Antibody Fv design against a DUF2171 domain-containing protein

A lone tryptophan, set in a helix near the N-terminus, is the landmark of the site considered here. The target is a DUF2171 domain-containing protein from Nitrososphaeria, possibly a single domain of it. All structures and binding outcomes here are computed predictions, and none comes from an assay.

Target sequence: MYKDIDWNDVIKKEAKGNNESDLGEVQEVSNGIILTQRGIGNKEIFSLPQYKVENYDGKVLTFAVSEEEAINKFMKTFHAN

Starting Fv: VH: EVQLVESGGGLVQPGGSLRLSCAASGFTDDFNYTHWVRQAPGKGLEWVASIFISIGFTSYADSVKGRFTISADTSKNTAYLQMNSLRAEDTAVYYCARRVFLVSSSGIISLGFAYWGQGTLVTVSS VL: DIQMTQSPSSLSASVGDRVTITCRASQSIYNNLAWYQQKPGKAPKLLIYSASTLASGVPSRFSGSRSGTDFTLTISSLQPEDFATYYCQQSFGRITFGQGTKVEIK

Co-folded model of the target and the binder:
Amino acid sequence: MYKDIDWNDVIKKEAKGNNESDLGEVQEVSNGIILTQRGIGNKEIFSLPQYKVENYDGKVLTFAVSEEEAINKFMKTFHAN
Amino acid sequence: EVQLVESGGGLVQPGGSLRLSCAASGFTDDFNYTHWVRQAPGKGLEWVASIFISIGFTSYADSVKGRFTISADTSKNTAYLQMNSLRAEDTAVYYCARRVFLVSSSGIISLGFAYWGQGTLVTVSS
Amino acid sequence: DIQMTQSPSSLSASVGDRVTITCRASQSIYNNLAWYQQKPGKAPKLLIYSASTLASGVPSRFSGSRSGTDFTLTISSLQPEDFATYYCQQSFGRITFGQGTKVEIK
């Protein structure tokens, strides 16, 4: 699903899952993994498989992932200091 | 002390199998993104496979896909490379390496492969 | 896959010389480039990450820079201990390395 996407363009763009769920902002595309980050105090970092990308419209990178699946399978929480 | 130690290398005939281990100790980061990189005698570095252990994501170089399987045992802090259907061109020193990330208020910074083991030699010869 | 074209394949230089090694990526990788030093019989050692940031404990004579898809490793004043092979590595896509540059001291 990601063969036609300009992967240079997605950095710092919004990431969303199913039903417009907020997965934060794209931070890195690397080796089949897309890292996104949300939150202000405690950072939630999602390590999303690149093959889960459904669509990119130039502003929003959309993943075929429910928020529950993202939190349960792909997320870690970090304290930024 | 942070350490990666490879083991399991040796001499094997073409078509044979070996399992390499990469035992990790002393790591405090929350990311466990482990890589195997090989180097044939007198040649450059070639990436082989990666595992992002927390999510079970794996990826492989085309040269090994279908023959090699990367896996991990989190209870032992060890990653493995199961190598099947070995060929002469698989002869190399196999390194394990670990990518390190920093998480900051401004984002995520990759430190590259900051930690490497000493390597284990695999020789595929009749 | 993203191709990393590294040059030169080898060079000889004298102690005190300024040495420059280049890598070109086949597409934009932003700053997802690292440089490694490898001495015979040893594992690679990280020198530079994020194109231009020195890794901990690396001497300040080493520096990295980026111009678009062109990346440069510079050793400002070559020392005898800098005899080694140097590799660039991108991590934007599936990991790929440059072919390496062997630096020999005259």
């Amino acid at each position: 699903m990601y063969k036609d996407i300009d992967w240079n363009d997605v950095i710092k763009k919004e990431a969303k899952g199913n039903n417009e769920s907020d997965l934060g902002e794209v931070q890195e595309v690397s080796n089949g993994i897309i890292l996104t980050q949300r939150g202000i105090g405690n950072k939630e970092i999602f390590s999303l498989p690149q093959y889960k990308v459904e669509n990119y419209d130039g502003k929003v990178l959309t993943f075929a992932v429910s928020e529950e699946e993202a939190i349960n399978k792909f997320m870690k929480t970090f304290h930024a200091n | 002390e942070v350490q990666l130690v490879e083991s399991g290398g040796g001499l094997v005939q073409p078509g044979g199998s070996l399992r390499l281990s990469c035992a990790a100790s002393g790591f405090t980061d929350d990311f466990n993104y482990t890589h195997w990189v090989r180097q044939a005698p007198g040649k450059g570095l070639e990436w082989v496979a990666s595992i992002f252990i927390s999510i079970g994501f794996t990826s492989y170089a085309d040269s090994v896909k279908g023959r090699f399987t990367i896996s991990a045992d989190t209870s032992k802090n060890t990653a493995y490379l199961q190598m099947n259907s070995l060929r002469a061109e698989d002869t190399a020193v196999y390194y394990c390496a670990r990518r390190v990330f920093l998480v900051s208020s401004s984002g995520i910074i990759s430190l590259g492969f900051a930690y490497w083991g000493q390597g284990t030699l695999v020789t595929v010869s009749s | 896959d993203i191709q990393m074209t590294q040059s030169p394949s080898s060079l000889s230089a004298s102690v005190g010389d300024r040495v420059t090694i280049t890598c070109r990526a086949s597409q934009s990788i932003y700053n997802n480039l690292a440089w490694y030093q490898q001495k015979p019989g040893k594992a690679p050692k990280l020198l530079i990450y994020s194109a231009s940031t020195l890794a901990s404990g690396v001497p300040s004579r080493f520096s990295g820079s980026r111009s678009g898809t062109d990346f440069t490793l510079t050793i400002s004043s070559l020392q005898p201990e800098d005899f080694a092979t140097y590799y660039c590595q991108q991590s934007f896509g599936r990991i790929t390395f440059g072919q390496g540059t062997k630096v020999e001291i005259k």

Heavy- and light-chain residues carry the prefixes H: and L:, and unprefixed residues belong to the target. Numbering is sequential along each chain. Each variant is built on and compared with the baseline, the best design up to that point. The first baseline is the starting Fv, which cannot be placed reliably on the target.

1. The first variant combines H:p.Tyr33Phe in CDR-H1, H:p.Phe57Gly in CDR-H2 and L:p.Tyr30Lys in CDR-L1, none with known contacts. If we introduce these mutations, what we see is looser predicted binding. The pose remains uncertain, so contacts offer no explanation, and the baseline stays.

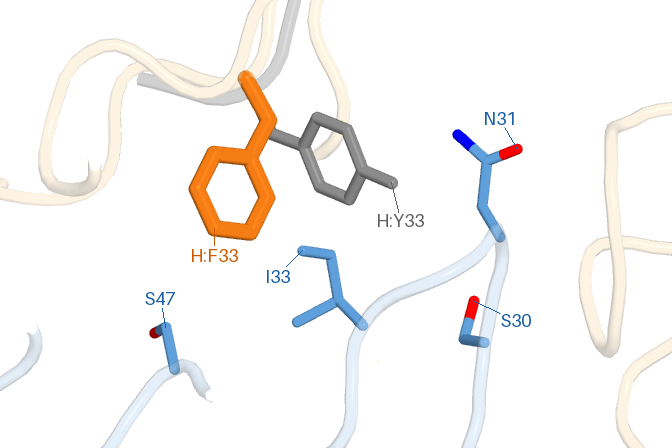
H:p.Tyr33Phe with target Ser30, Asn31, Ile33 and Ser47, showing the old side chain in gray, the new one in orange and target residues in blue. In every panel, a dashed line is a polar contact in that particular model; the text counts only contacts that most of the models share.

2. H:p.Phe31Gly, H:p.Phe52Lys and L:p.Phe92Tyr alter unplaced phenylalanines in CDR-H1, CDR-H2 and CDR-L3. Under these mutations, the predicted affinity moves downward. Losing two rings may remove useful hydrophobic surface, but there is no dependable pose to check this against.

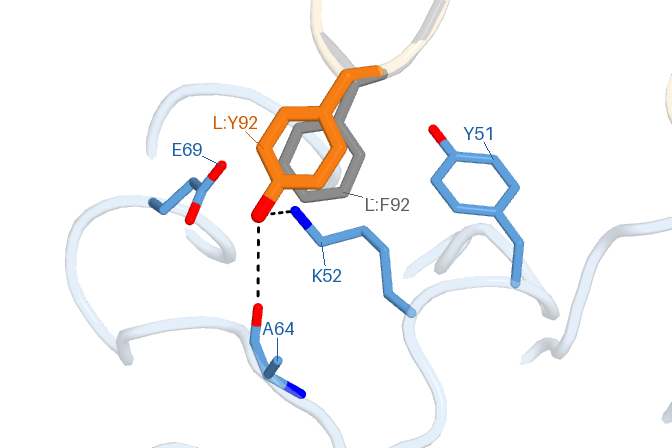
L:p.Phe92Tyr with target Tyr51, Lys52, Ala64 and Glu69, the old binder laid onto the new pose.

3. H:p.Phe52Trp and H:p.Ile55Arg add bulk and charge to CDR-H2, while L:p.Ile95Ala trims CDR-L3. The old residues have no established partners. Consequence of the set: weakened binding, as modelled. The Fv still finds no clear placement, leaving the cause open.

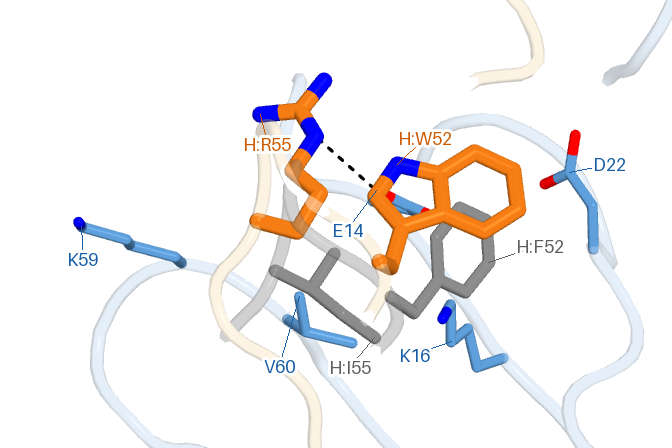
H:p.Ile55Arg and H:p.Phe52Trp with target Glu14, Lys16, Asp22, Lys59 and Val60, the old binder laid onto the new pose.

4. H:p.Gly107Glu replaces a CDR-H3 glycine whose surroundings are unresolved. If we introduce it, we can expect looser binding. Glutamate adds charge and restricts the backbone, and either might hinder the loop, though the pose is too uncertain to tell.

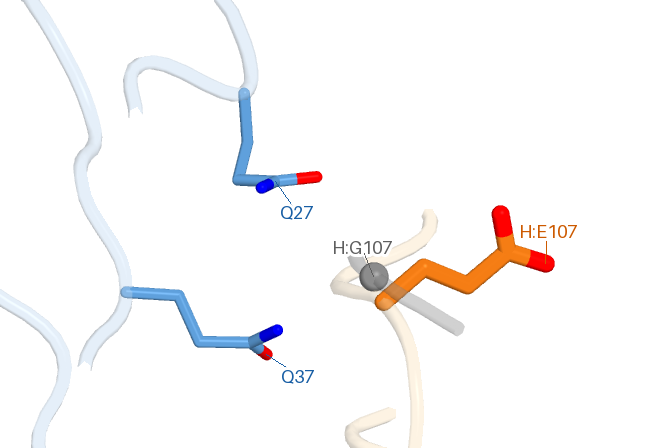
H:p.Gly107Glu with target Gln27 and Gln37.

5. H:p.Asp30Glu lengthens an acidic CDR-H1 side chain with no assignable contacts. Under this mutation, the computed affinity stays about where it is. H:Glu30 lies against Phe78, apparently to little benefit, and the starting Fv remains the baseline.

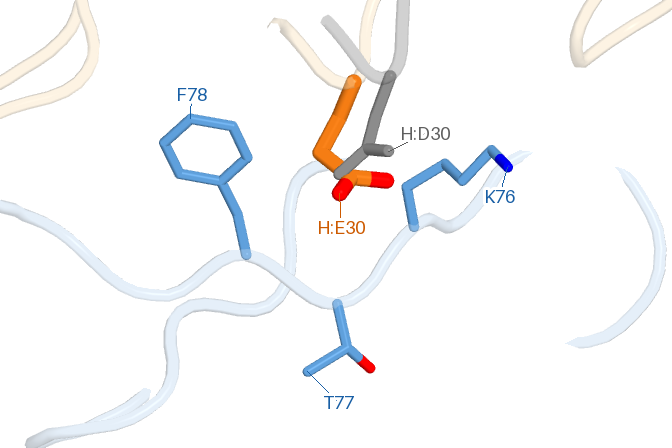
H:p.Asp30Glu with target Lys76, Thr77 and Phe78.

6. H:p.Tyr33His, H:p.Ile108Thr and L:p.Ser28Arg put polar or charged groups into CDR-H1, CDR-H3 and CDR-L1, again at positions without known partners. Predicted consequence: weakened binding. No trustworthy pose emerges to explain it, and the mutations are dropped.

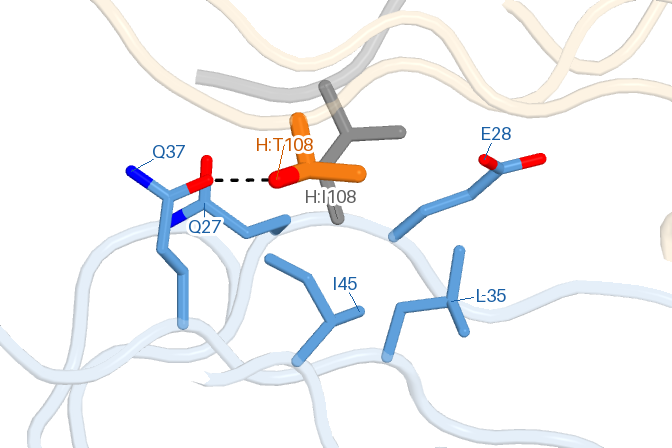
H:p.Ile108Thr with target Gln27, Glu28, Leu35, Gln37 and Ile45.

7. L:p.Ile29Val and L:p.Tyr30Ser shrink adjacent CDR-L1 residues, neither reliably located against the target. If we introduce the pair, what we see is far tighter predicted binding. The backbone of L:Ser30 hydrogen-bonds to Asn8, which L:Val29 just grazes. Smaller side chains may let the loop approach the helix bearing Trp7 and Asn8, although the two effects cannot be separated. This variant becomes the baseline.

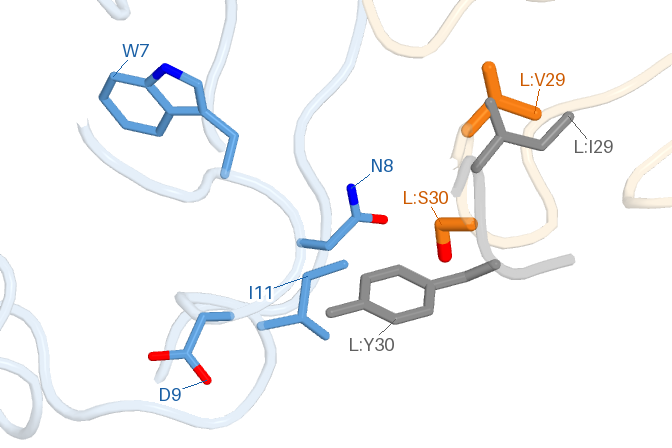
L:p.Tyr30Ser and L:p.Ile29Val with target Trp7, Asn8, Asp9 and Ile11.

8. H:p.Phe101Leu replaces a CDR-H3 ring that rests on Leu35 in a target strand. Under this mutation, the modelled affinity moves upward. Leucine keeps that hydrophobic contact, while H:Arg99 loses its hydrogen bond to Ser30, so the contacts do not account for the gain. H:Leu101 is carried forward.

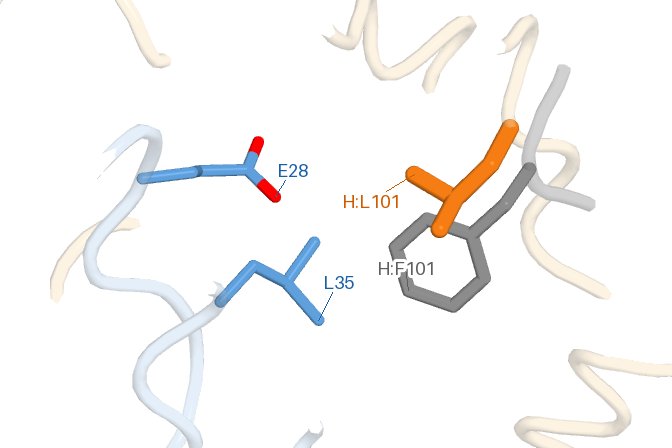
H:p.Phe101Leu with target Glu28 and Leu35.

9. H:p.Thr34Met in CDR-H1 joins H:p.Arg99Gln and H:p.Ile108Val in CDR-H3. H:Thr34 has no persistent target contact, H:Arg99 brushes Glu28, and H:Ile108 lies across Gln27, Leu35 and Ile45. Consequence of the three: strengthened binding in the prediction. H:Val108 retains only Ile45, and the other new residues make no lasting contact. Elsewhere, H:Asp29 forms a salt bridge with Lys76 and H:Phe31 reaches Ser47 and Met75. Meanwhile H:Asp30 leaves Lys76, H:Phe52 leaves Ile33, and H:Tyr33 loses a hydrogen bond to Asn31. The benefit may come indirectly from a reseated CDR-H1. All three enter the baseline.

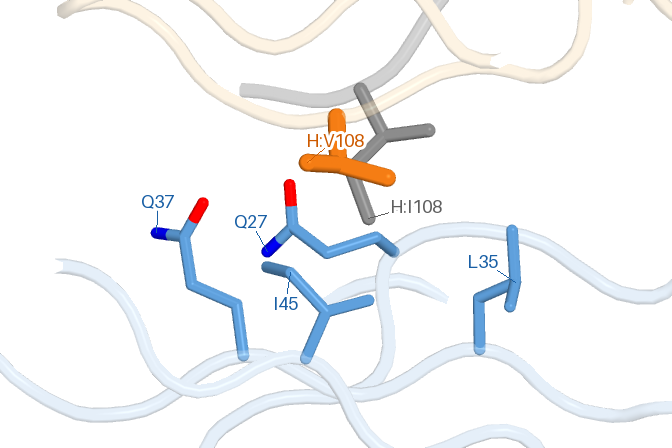
H:p.Ile108Val with target Gln27, Leu35, Gln37 and Ile45.

10. H:p.Phe31Asn removes a CDR-H1 ring nestled among Ile45, Phe46, Ser47, Phe74, Met75, Lys76 and Phe78. If we introduce it, the prediction is looser binding. H:Asn31 hydrogen-bonds to Ser47 and still touches Lys76, but gives up the hydrophobic neighbors. H:Asp30 gains a salt bridge to Lys76 and H:Phe52 regains Ile33, while H:Ser110 loses a hydrogen bond to Glu28. A small amide probably cannot replace a ring on so nonpolar a patch, and H:Phe31 stays.

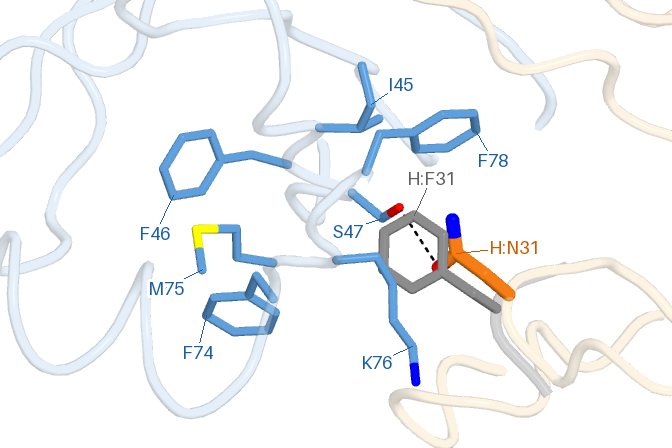
H:p.Phe31Asn with target Ile45, Phe46, Ser47, Phe74, Met75, Lys76 and Phe78.

11. H:p.Asn32Gly and H:p.Tyr33Phe in CDR-H1 accompany H:p.Leu101Phe and H:p.Ile109Thr in CDR-H3. H:Asn32 has no regular target partner, and H:Tyr33 leans on Asn31 and Ile33 while hydrogen-bonding to the Asn31 backbone. H:Leu101 now only skims Leu35 and Phe78, as H:Ile109 does Glu28. Under these mutations, the predicted affinity moves upward. H:Phe33 keeps both neighbors without the hydrogen bond, and H:Phe101 settles against Ser30 and Leu35. H:Gly32 and H:Thr109 leave their positions' contacts unchanged. H:Phe31 trades Ser47 and Met75 for Leu35, H:Phe52 returns to Ile33, and the Lys76 salt bridge passes from H:Asp29 to H:Asp30. Fuller aromatic coverage of Ile33 and Leu35 may explain the gain, though no mutation is isolated. Given variant 8, the preference at H:101 may depend on context. This is the new baseline.

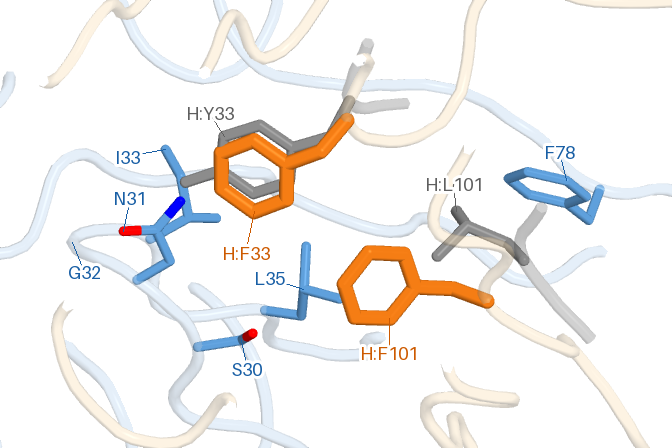
H:p.Tyr33Phe and H:p.Leu101Phe with target Ser30, Asn31, Gly32, Ile33, Leu35 and Phe78.

12. H:p.Phe33Leu and H:p.Phe52Tyr alter rings that share Ile33, with H:Phe33 also touching Asn31 and H:Phe52 touching Ser47. Computed consequence: weakened binding. H:Tyr52 keeps its contacts and adds a hydrogen bond to Ser47, but H:Leu33 only grazes Asn31. Hydrogen bonds from H:Ser59 to Asn31 and from the H:Val108 backbone to Gln27 disappear, and H:Phe101 leaves Ser30. Poorer filling at H:33 is a plausible cause, though the added hydroxyl could contribute. Neither mutation is kept.

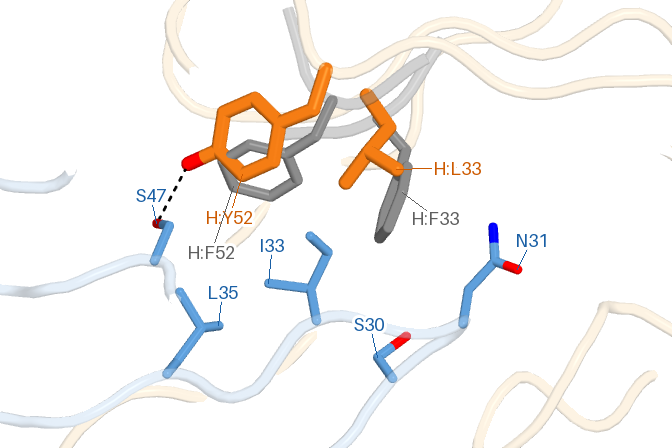
H:p.Phe52Tyr and H:p.Phe33Leu with target Ser30, Asn31, Ile33, Leu35 and Ser47.

13. H:p.Phe31Tyr and H:p.Phe33Asn come with L:p.Phe92Trp and L:p.Ile95Asn in CDR-L3. H:Phe31 contacts Leu35, Ile45, Lys76 and Phe78, and H:Phe33 covers Asn31 and Ile33. L:Phe92 sits against Trp7, Asn8 and Val29 with a backbone hydrogen bond to Asn31, which L:Ile95 also touches. If we introduce all four, we can expect far looser binding. L:Trp92 preserves its position's contacts, but both new heavy-chain residues disengage and L:Asn95 scarcely reaches Asn31. H:Phe52 shifts from Ser47 to Ser30, H:Phe57 leaves Gly32, and L:Ser28 loses its backbone bond to Asn8. Added polarity at these nonpolar positions probably loosens the fit, and the baseline holds.

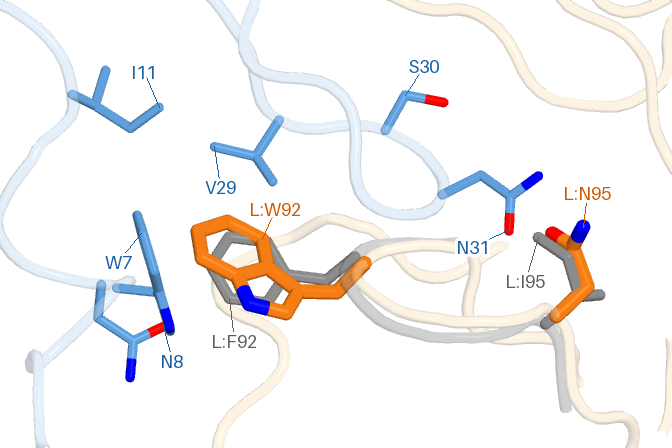
L:p.Phe92Trp and L:p.Ile95Asn with target Trp7, Asn8, Ile11, Val29, Ser30 and Asn31.

14. H:p.Phe33Ser, H:p.Ile55Tyr and L:p.Phe92Ile change both rings beside Asn31 and a CDR-H2 isoleucine that touches Ser47, Pro49 and Phe74. Under these mutations, the modelled affinity moves sharply downward. H:Ser33 loses hold of the target, H:Tyr55 exchanges Pro49 for Lys73, and L:Ile92 loses Asn8. L:Ser30 gains a hydrogen bond to Asn8, but backbone bonds from L:Ser28 to Asn8 and L:Gly93 to Asn31 vanish, as does the H:Phe31 contact with Leu35. The rings may help brace the Asn31 loop. The variant is set aside.

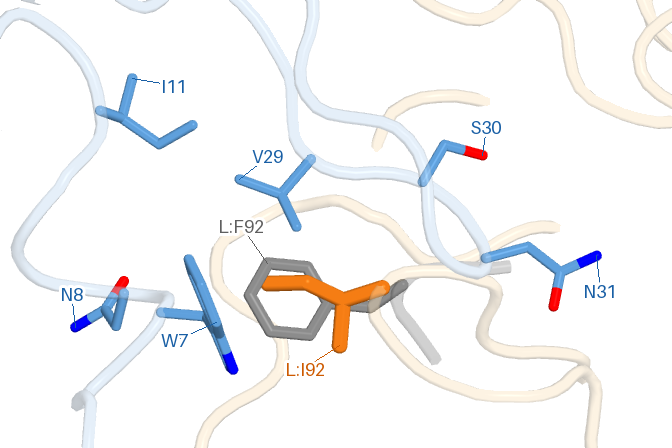
L:p.Phe92Ile with target Trp7, Asn8, Ile11, Val29, Ser30 and Asn31.

15. H:p.Phe33Ile replaces the ring over Asn31 and Ile33, and L:p.Gly93Asn replaces a CDR-L3 glycine whose backbone bonds to that of Asn31. Consequence of the pair: greatly weakened binding, as predicted by the modelling. H:Ile33 merely brushes Ser30, and L:Asn93 has no lasting contact. The L:Arg94 backbone picks up Asn31 and H:Phe52 reaches Leu35, but H:Phe31 leaves Leu35 and CDR-H3 loses its backbone bonds to Gln27 and Glu28. Either the missing ring or lost glycine flexibility could shift the fit. The baseline is unchanged.

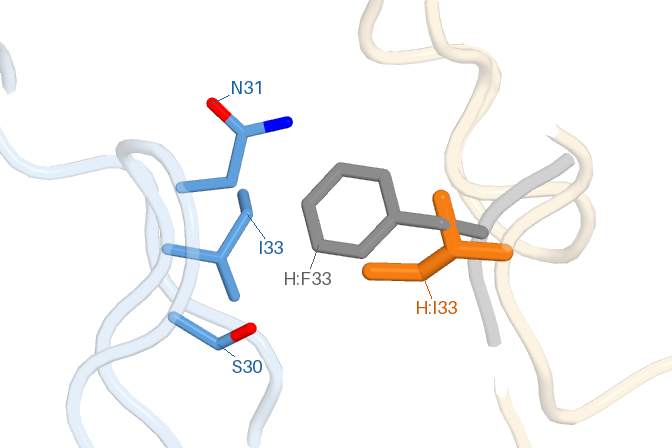
H:p.Phe33Ile with target Ser30, Asn31 and Ile33.

The best design is variant 11, with a confidently modelled interface and far stronger predicted binding than the start. It carries H:p.Asn32Gly, H:p.Tyr33Phe, H:p.Thr34Met, H:p.Arg99Gln, H:p.Ile108Val, H:p.Ile109Thr, L:p.Ile29Val and L:p.Tyr30Ser, with H:101 back at phenylalanine.

Final Fv: VH: EVQLVESGGGLVQPGGSLRLSCAASGFTDDFGFMHWVRQAPGKGLEWVASIFISIGFTSYADSVKGRFTISADTSKNTAYLQMNSLRAEDTAVYYCARQVFLVSSSGVTSLGFAYWGQGTLVTVSS VL: DIQMTQSPSSLSASVGDRVTITCRASQSVSNNLAWYQQKPGKAPKLLIYSASTLASGVPSRFSGSRSGTDFTLTISSLQPEDFATYYCQQSFGRITFGQGTKVEIK

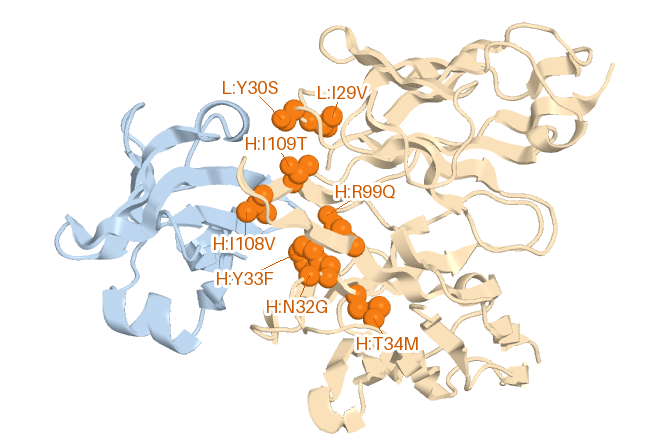
The whole final complex, with the target in pale blue, the binder in pale orange and side chains that differ from the start as orange spheres.

For this target, the predictions favor enclosing the Asn31 loop with both chains. The backbones of L:Ser91, L:Phe92 and L:Gly93 hydrogen-bond to it, as do H:Ser50 and H:Ser59, while H:Phe33 and L:Ile95 supply nonpolar cover. Beside it, H:Gln99 bonds to Ser30, L:Asn32 to Glu28 and Val29, and the H:Val108 and H:Ser110 backbones to Gln27 and Glu28.

They also favor hydrophobic side chains over the strands: H:Phe31 on Leu35, Ile45 and Phe78, H:Phe52 and H:Phe57 on Ile33, H:Phe101 on Leu35, H:Ile55 on Pro49 and Phe74, and valines at H:103 and H:108 on Ile45. Lys76 pairs with an acidic CDR-H1 residue. At the Trp7 helix, the preferred arrangement is a ring at L:92 and small CDR-L1 residues that bring L:Ser28 and L:Ser30 up to Asn8.

The predictions argue against polar replacements for H:Phe31, non-aromatic residues at H:33 and a side chain at L:93. Of these, only H:p.Phe31Asn is tested alone, so the rest is inferred from combined mutations.